# Mutating a minibinder against a BrnT family toxin

The target is a BrnT family toxin from the Microgenomates group.

Target sequence: MKFKDLAGFDWNKANKQKNLVKHKVYYKECEEVFFNKPLIFFQDEKHSLKEKRYGVFGQTNNKRLLTIIFTIRNNKVRAISARDQNKKERKQYEQN

Starting binder: QELSEEEERALYRATEELYVNFFRLISAMFKTGSKEDQRLATRLINARFDALAEQDPEAVEKANKEMREAAEEMLKQ

A model of the two together, with the target as the first chain:
Amino acid sequence: MKFKDLAGFDWNKANKQKNLVKHKVYYKECEEVFFNKPLIFFQDEKHSLKEKRYGVFGQTNNKRLLTIIFTIRNNKVRAISARDQNKKERKQYEQN
Amino acid sequence: QELSEEEERALYRATEELYVNFFRLISAMFKTGSKEDQRLATRLINARFDALAEQDPEAVEKANKEMREAAEEMLKQ
Repeated sequence: MKFKDLAGFDWNKANKQKNLVKHKVYYKECEEVFFNKPLIFFQDEKHSLKEKRYGVFGQTNNKRLLTIIFTIRNNKVRAISARDQNKKERKQYEQN
Repeated sequence: QELSEEEERALYRATEELYVNFFRLISAMFKTGSKEDQRLATRLINARFDALAEQDPEAVEKANKEMREAAEEMLKQ
């Protein structure tokens, strides 16, 4: 089955490497978050002026807790930033 | 549990629709800005995982219907 190939995500080389180098988050871990429950969405108010950005708290297949900032382009998720959840975010996520 | 060819095709089409409805619902909930809409969308998006895990075309179609109807309602505002 090629569900992830149905174009849920918009990656380029720079974006893949940025998250890996800066936050030690592999791009496939970002994809996993959208396919593991629970997902908690929020709006990224700091960057909404020109291009709407959204956030999500979620987990990878191995239960790594991530915060991902993303936008939607052509019905694809473009991850802008992906990092481990901080303490406040983990408390909020674990209550769900 | 083995699906017939007809059931497999239906599951495949319904699963493609889940991606479309997922992104449409995300867009709708952020357009409204309502926390109630965000909670509803979050619940429906999370429910789709259970439907996919069951690999049941009827469960997937139900999830599609719920997400589609919620997005349509949110966009009426």

All structures and changes in binding described here are computer predictions, with nothing measured at the bench.

1. The first variant puts valine in place of the binder's Phe30, a first-helix residue that rests against target Phe41, Phe42 and Tyr54. Predicted affinity rises, and this becomes the working design. Valine touches target Tyr54 and Ile72, while binder Phe22, Ile26 and Ser27 find new partners. The smaller side chain may let the helix settle against the target's strands.

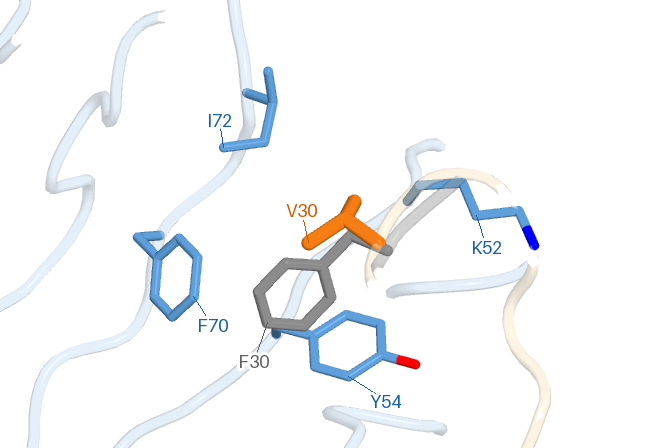
Valine (orange) in place of Phe30 (gray), with target Tyr54, Phe70 and Ile72 in blue. Throughout, dashed lines are the polar contacts of just the one model drawn; a bond that most other predictions lack is treated as absent in the text.

2. Threonine goes in place of Ser27, which touches target Ile72, and alanine in place of Asn46, which hydrogen-bonds to the backbone of target Leu39. The variant comes out behind in the prediction. Threonine keeps its contact, but alanine's side chain cannot hydrogen-bond. That loss is a plausible cause, though the two effects cannot be separated.

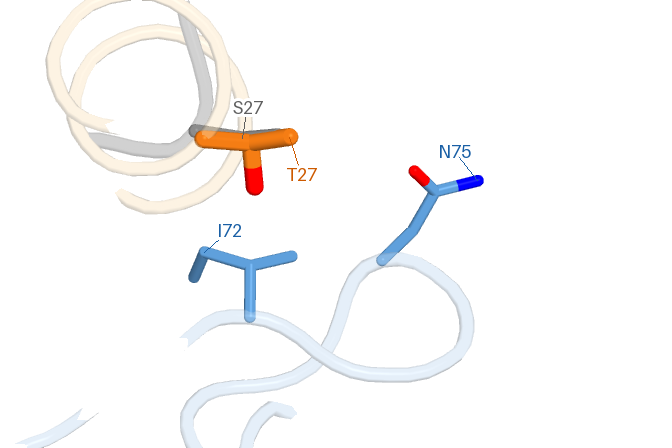
Threonine in place of Ser27, near target Ile72 and Asn75.

3. Next come proline in place of Ile45, which touches target Phe41, and glutamate in place of Arg48, which hydrogen-bonds to the backbone of target Phe34. Predicted affinity falls sharply, and the binder cannot be placed reliably. Proline may disrupt the second helix, and glutamate cannot donate arginine's hydrogen bond.

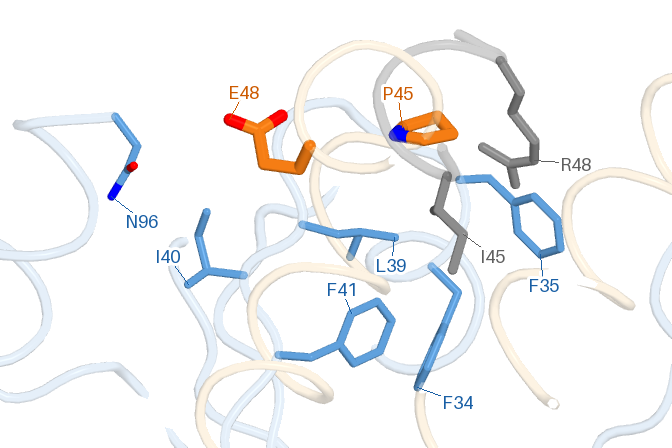
Proline and glutamate in place of Ile45 and Arg48, overlaid on the earlier pose near target Phe34 and Phe41.

4. This variant has serine in place of Asp37, which has no lasting target contact, and isoleucine in place of Gln38, which touches target Phe41, Phe42 and Tyr54 and hydrogen-bonds to Phe41's backbone. The pair is predicted to boost binding and is kept. Serine stays unengaged, while isoleucine gives up the hydrogen bond, keeps those neighbors and adds target Gln43. Binder Val30 gains a backbone hydrogen bond to target Tyr54, though some other contacts disappear. A nonpolar side chain may suit this aromatic patch.

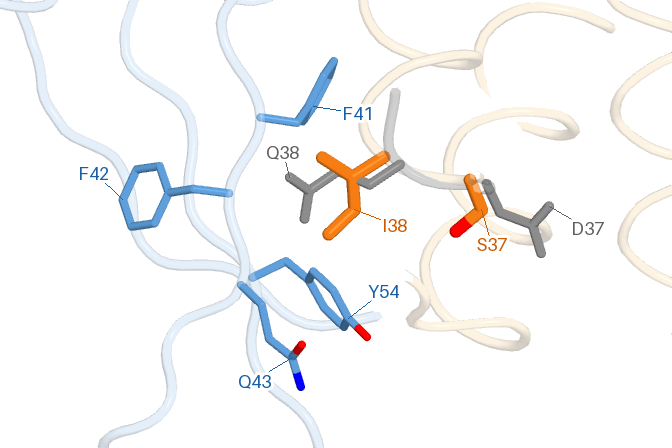
Isoleucine and serine in place of Gln38 and Asp37, near target Phe41, Phe42, Gln43 and Tyr54.

5. Glutamate in place of Ala10 and lysine in place of Thr15 alter two residues with no steady hold on the target. The variant comes out ahead in the prediction, so both mutations join the working design. Neither new residue engages the target, and the contacts do not explain the gain.

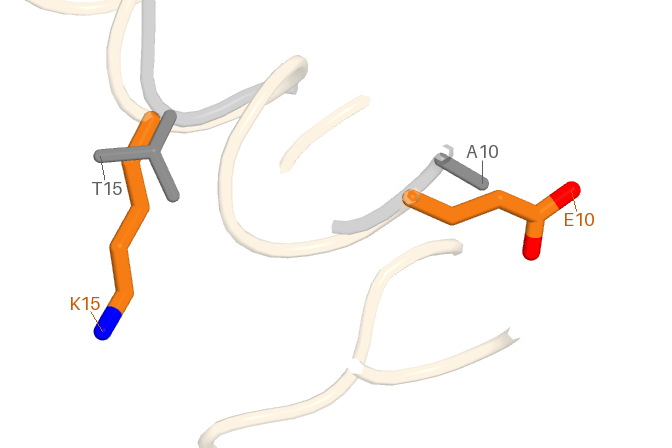
Lysine and glutamate in place of the binder's Thr15 and Ala10.

6. Isoleucine goes in place of Val30, which touches target Tyr54 and Ile72, and valine in place of Thr42, which grazes target Leu39, Ile40 and Phe41. Predicted affinity falls steeply, and no dependable binding arrangement emerges. Crowding at position 30 or loss of threonine's hydroxyl could be responsible.

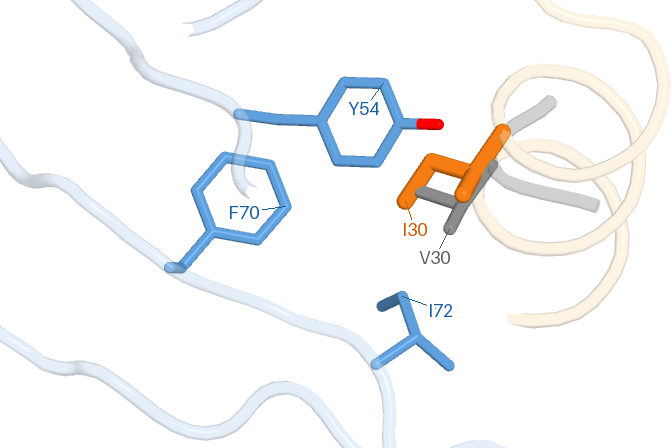
Isoleucine in place of Val30, near target Tyr54, Phe70 and Ile72.

7. Tryptophan is tried in place of Arg48, the hydrogen-bond partner of target Phe34's backbone. The mutation is predicted to diminish binding. Tryptophan finds no stable contact, suggesting that its rigid ring cannot stand in for arginine's flexible reach and polar tip.

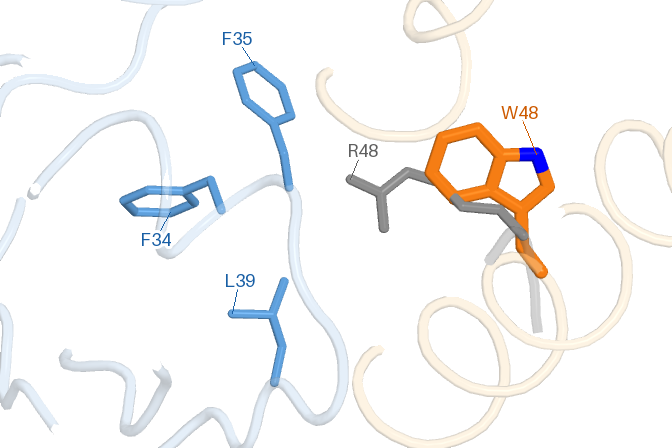
Tryptophan in place of Arg48, near target Phe34, Phe35 and Leu39.

8. Tyrosine goes in place of Phe23, which lies against target Ala7, Gly8, Phe9, Phe35 and Val77, and valine in place of Ile45, next to target Phe41. This pair comes out behind in the prediction. Tyrosine loses target Phe9 and Phe35, while valine adds target Leu39. The hydroxyl may fit poorly in a nonpolar pocket, although valine could also contribute.

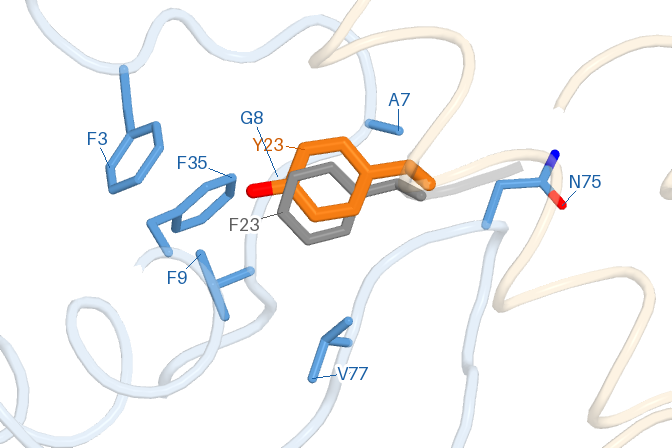
Tyrosine in place of Phe23, near target Gly8, Phe9, Phe35 and Val77.

9. This variant carries leucine in place of Tyr19, which touches target Gly8 and Phe35, and asparagine in place of Phe49, which covers target Phe35, Asn36, Lys37 and Leu39. It comes out far behind in the prediction. Both new residues touch target Phe35, and asparagine hydrogen-bonds to the backbone of target Phe34 and Asn36, while binder Arg48 loses its bond. The new bonds apparently cannot make up for that loss and two missing aromatic rings.

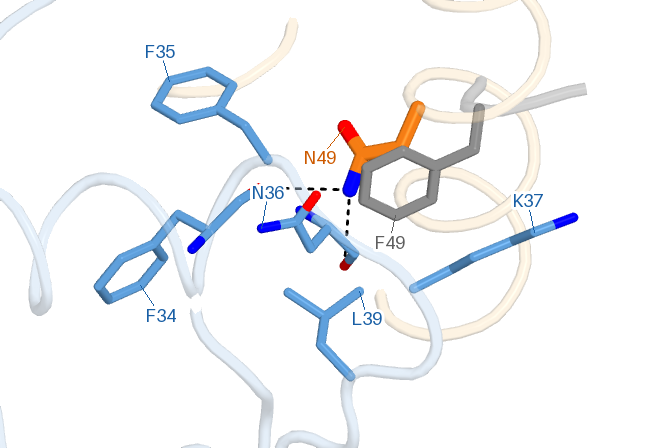
Asparagine in place of Phe49, near target Phe34, Phe35, Asn36 and Lys37.

10. Methionine goes in place of Ile26, which sits among target Phe34, Phe41 and Phe70. Predicted affinity rises, and the mutation is carried forward. Methionine keeps those partners and also reaches target Ile72 and Val77. Its longer, unbranched chain probably fills this hydrophobic hollow more completely.

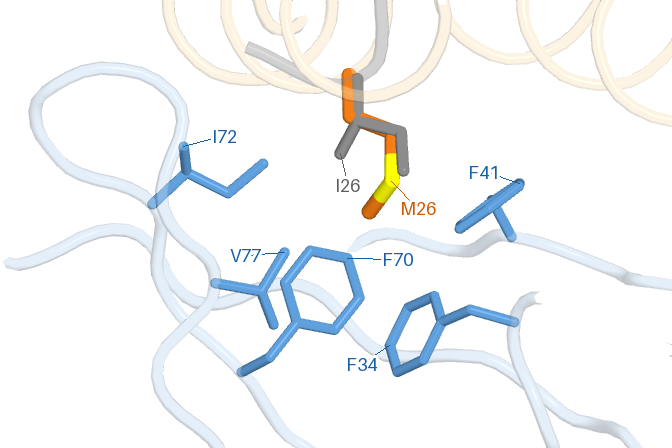
Methionine in place of Ile26, near target Phe34, Phe41, Phe70, Ile72 and Val77.

11. Arginine in place of Ser27, now beside target Asn75, is paired with threonine in place of Ile45, beside target Phe41. Together they are predicted to diminish binding. Arginine adds target Ile72 and threonine adds target Leu39, but binder Tyr19 and Phe23 lose target Gly8 and Asn75, respectively. Arginine's bulk or threonine's polarity might be the cause.

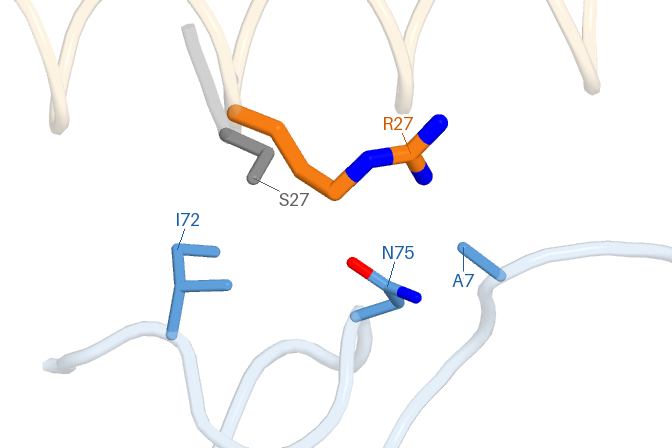
Arginine in place of Ser27, near target Ala7, Ile72 and Asn75.

12. Leucine in place of Tyr19 returns alone, with the tyrosine now touching target Phe3, Lys4, Ala7, Gly8 and Phe35. Predicted affinity falls. Of these, leucine retains only Phe3 and Phe35, so the ring's breadth seems to matter. The steeper fall in variant 9 suggests that binder Phe49 matters too, though the working design has since changed.

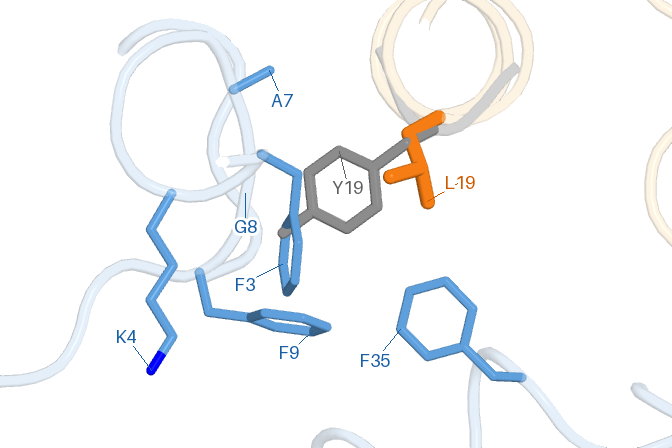
Leucine in place of Tyr19, near target Phe3, Lys4, Ala7, Gly8 and Phe35.

13. Isoleucine goes back in place of Met26, which touches target Phe34, Phe41, Phe70, Ile72 and Val77, with arginine in place of Ser27, beside target Asn75. The variant comes out behind in the prediction. Isoleucine no longer reaches target Ile72 or Val77, while arginine touches Ile72 and hydrogen-bonds to Asn75's backbone. Undoing the gain of variant 10 probably explains at least part of this.

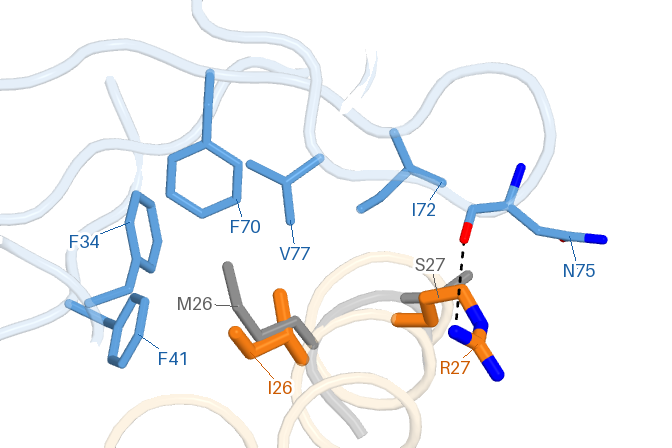
Isoleucine and arginine in place of Met26 and Ser27, near target Phe41, Ile72, Asn75 and Val77.

14. Here the only mutation is arginine in place of Ser27, the neighbor of target Asn75. Predicted affinity falls. Arginine adds target Ile72, but binder Tyr19 loses target Gly8, and binder Phe23 loses target Ala7 and Asn75. A long side chain here may nudge those rings out of position.

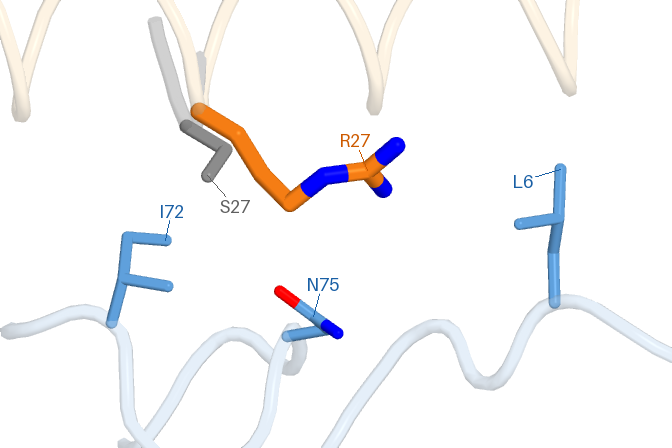
Arginine in place of Ser27, near target Leu6, Ile72 and Asn75.

15. Alanine goes in place of Met29, which leans on target Phe41. This is predicted to diminish binding greatly, leaving the binder's position uncertain. Methionine's cover over that ring may matter more than its modest footprint suggests.

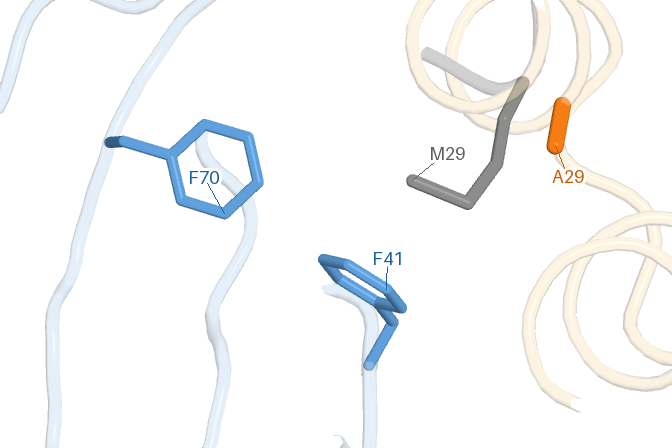
Alanine in place of Met29, near target Phe41 and Phe70.

16. Lysine goes in place of both Arg24, which brushes target Leu6 and Asn75, and Thr42, which touches target Phe41. The variant comes out far behind in the prediction. Binder Lys24 has no lasting contact. Lys42 still touches target Phe41, but binder Ile38 loses that ring and Met26 loses target Val77. A long, charged side chain at position 42 may disturb this nonpolar cluster, though it is not tested alone.

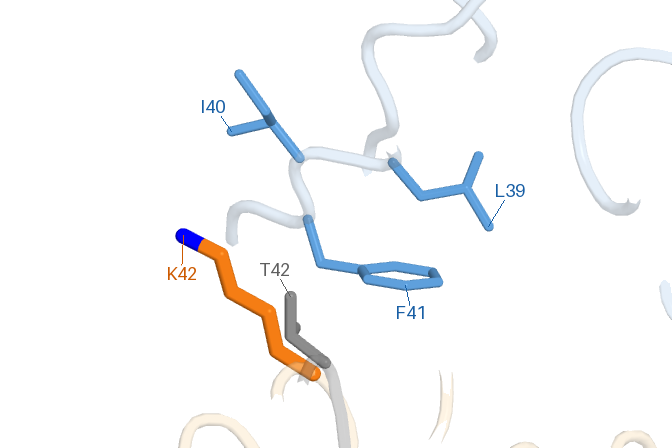
Lysine in place of Thr42, near target Leu39, Ile40 and Phe41.

The best design is variant 10, which carries Glu10, Lys15, Met26, Val30, Ser37 and Ile38. It comes out far ahead of the starting binder in the prediction, with a confidently modelled interface.

Final binder: QELSEEEERELYRAKEELYVNFFRLMSAMVKTGSKESIRLATRLINARFDALAEQDPEAVEKANKEMREAAEEMLKQ

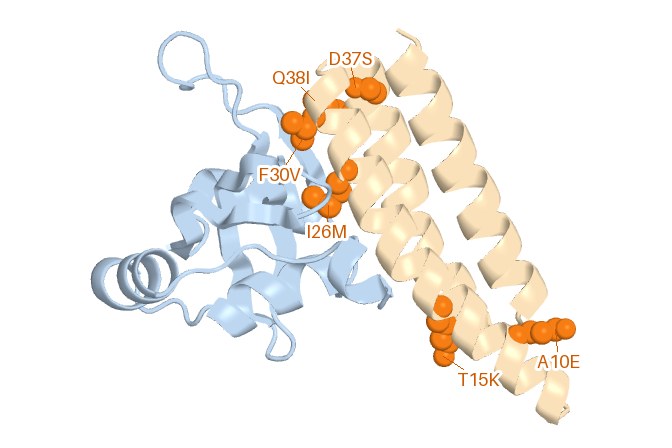
The final complex, with the target in pale blue, the binder in pale orange and the mutated side chains as orange spheres.

Against this target, the predictions favor well-fitted nonpolar side chains over the strands bearing Phe41, Tyr54, Phe70, Ile72 and Val77. On the binder, that means methionine at 26 and 29, a compact valine at 30, and probably isoleucine at 38 and 45. They also favor aromatic rings around target Phe35: binder Tyr19 and, judging from paired mutations, Phe23 and Phe49.

Polar contacts complete the modelled interface. Binder Arg48 and Asn46 hydrogen-bond to the target's backbone, and Asp50, never varied, forms a salt bridge with target Lys37.

The predictions argue against alanine at binder position 29, leucine at 19, tryptophan at 48 and arginine at 27, where the small serine fares better. Less certainly, they also disfavor proline at 45 and replacing Thr42 or Asn46.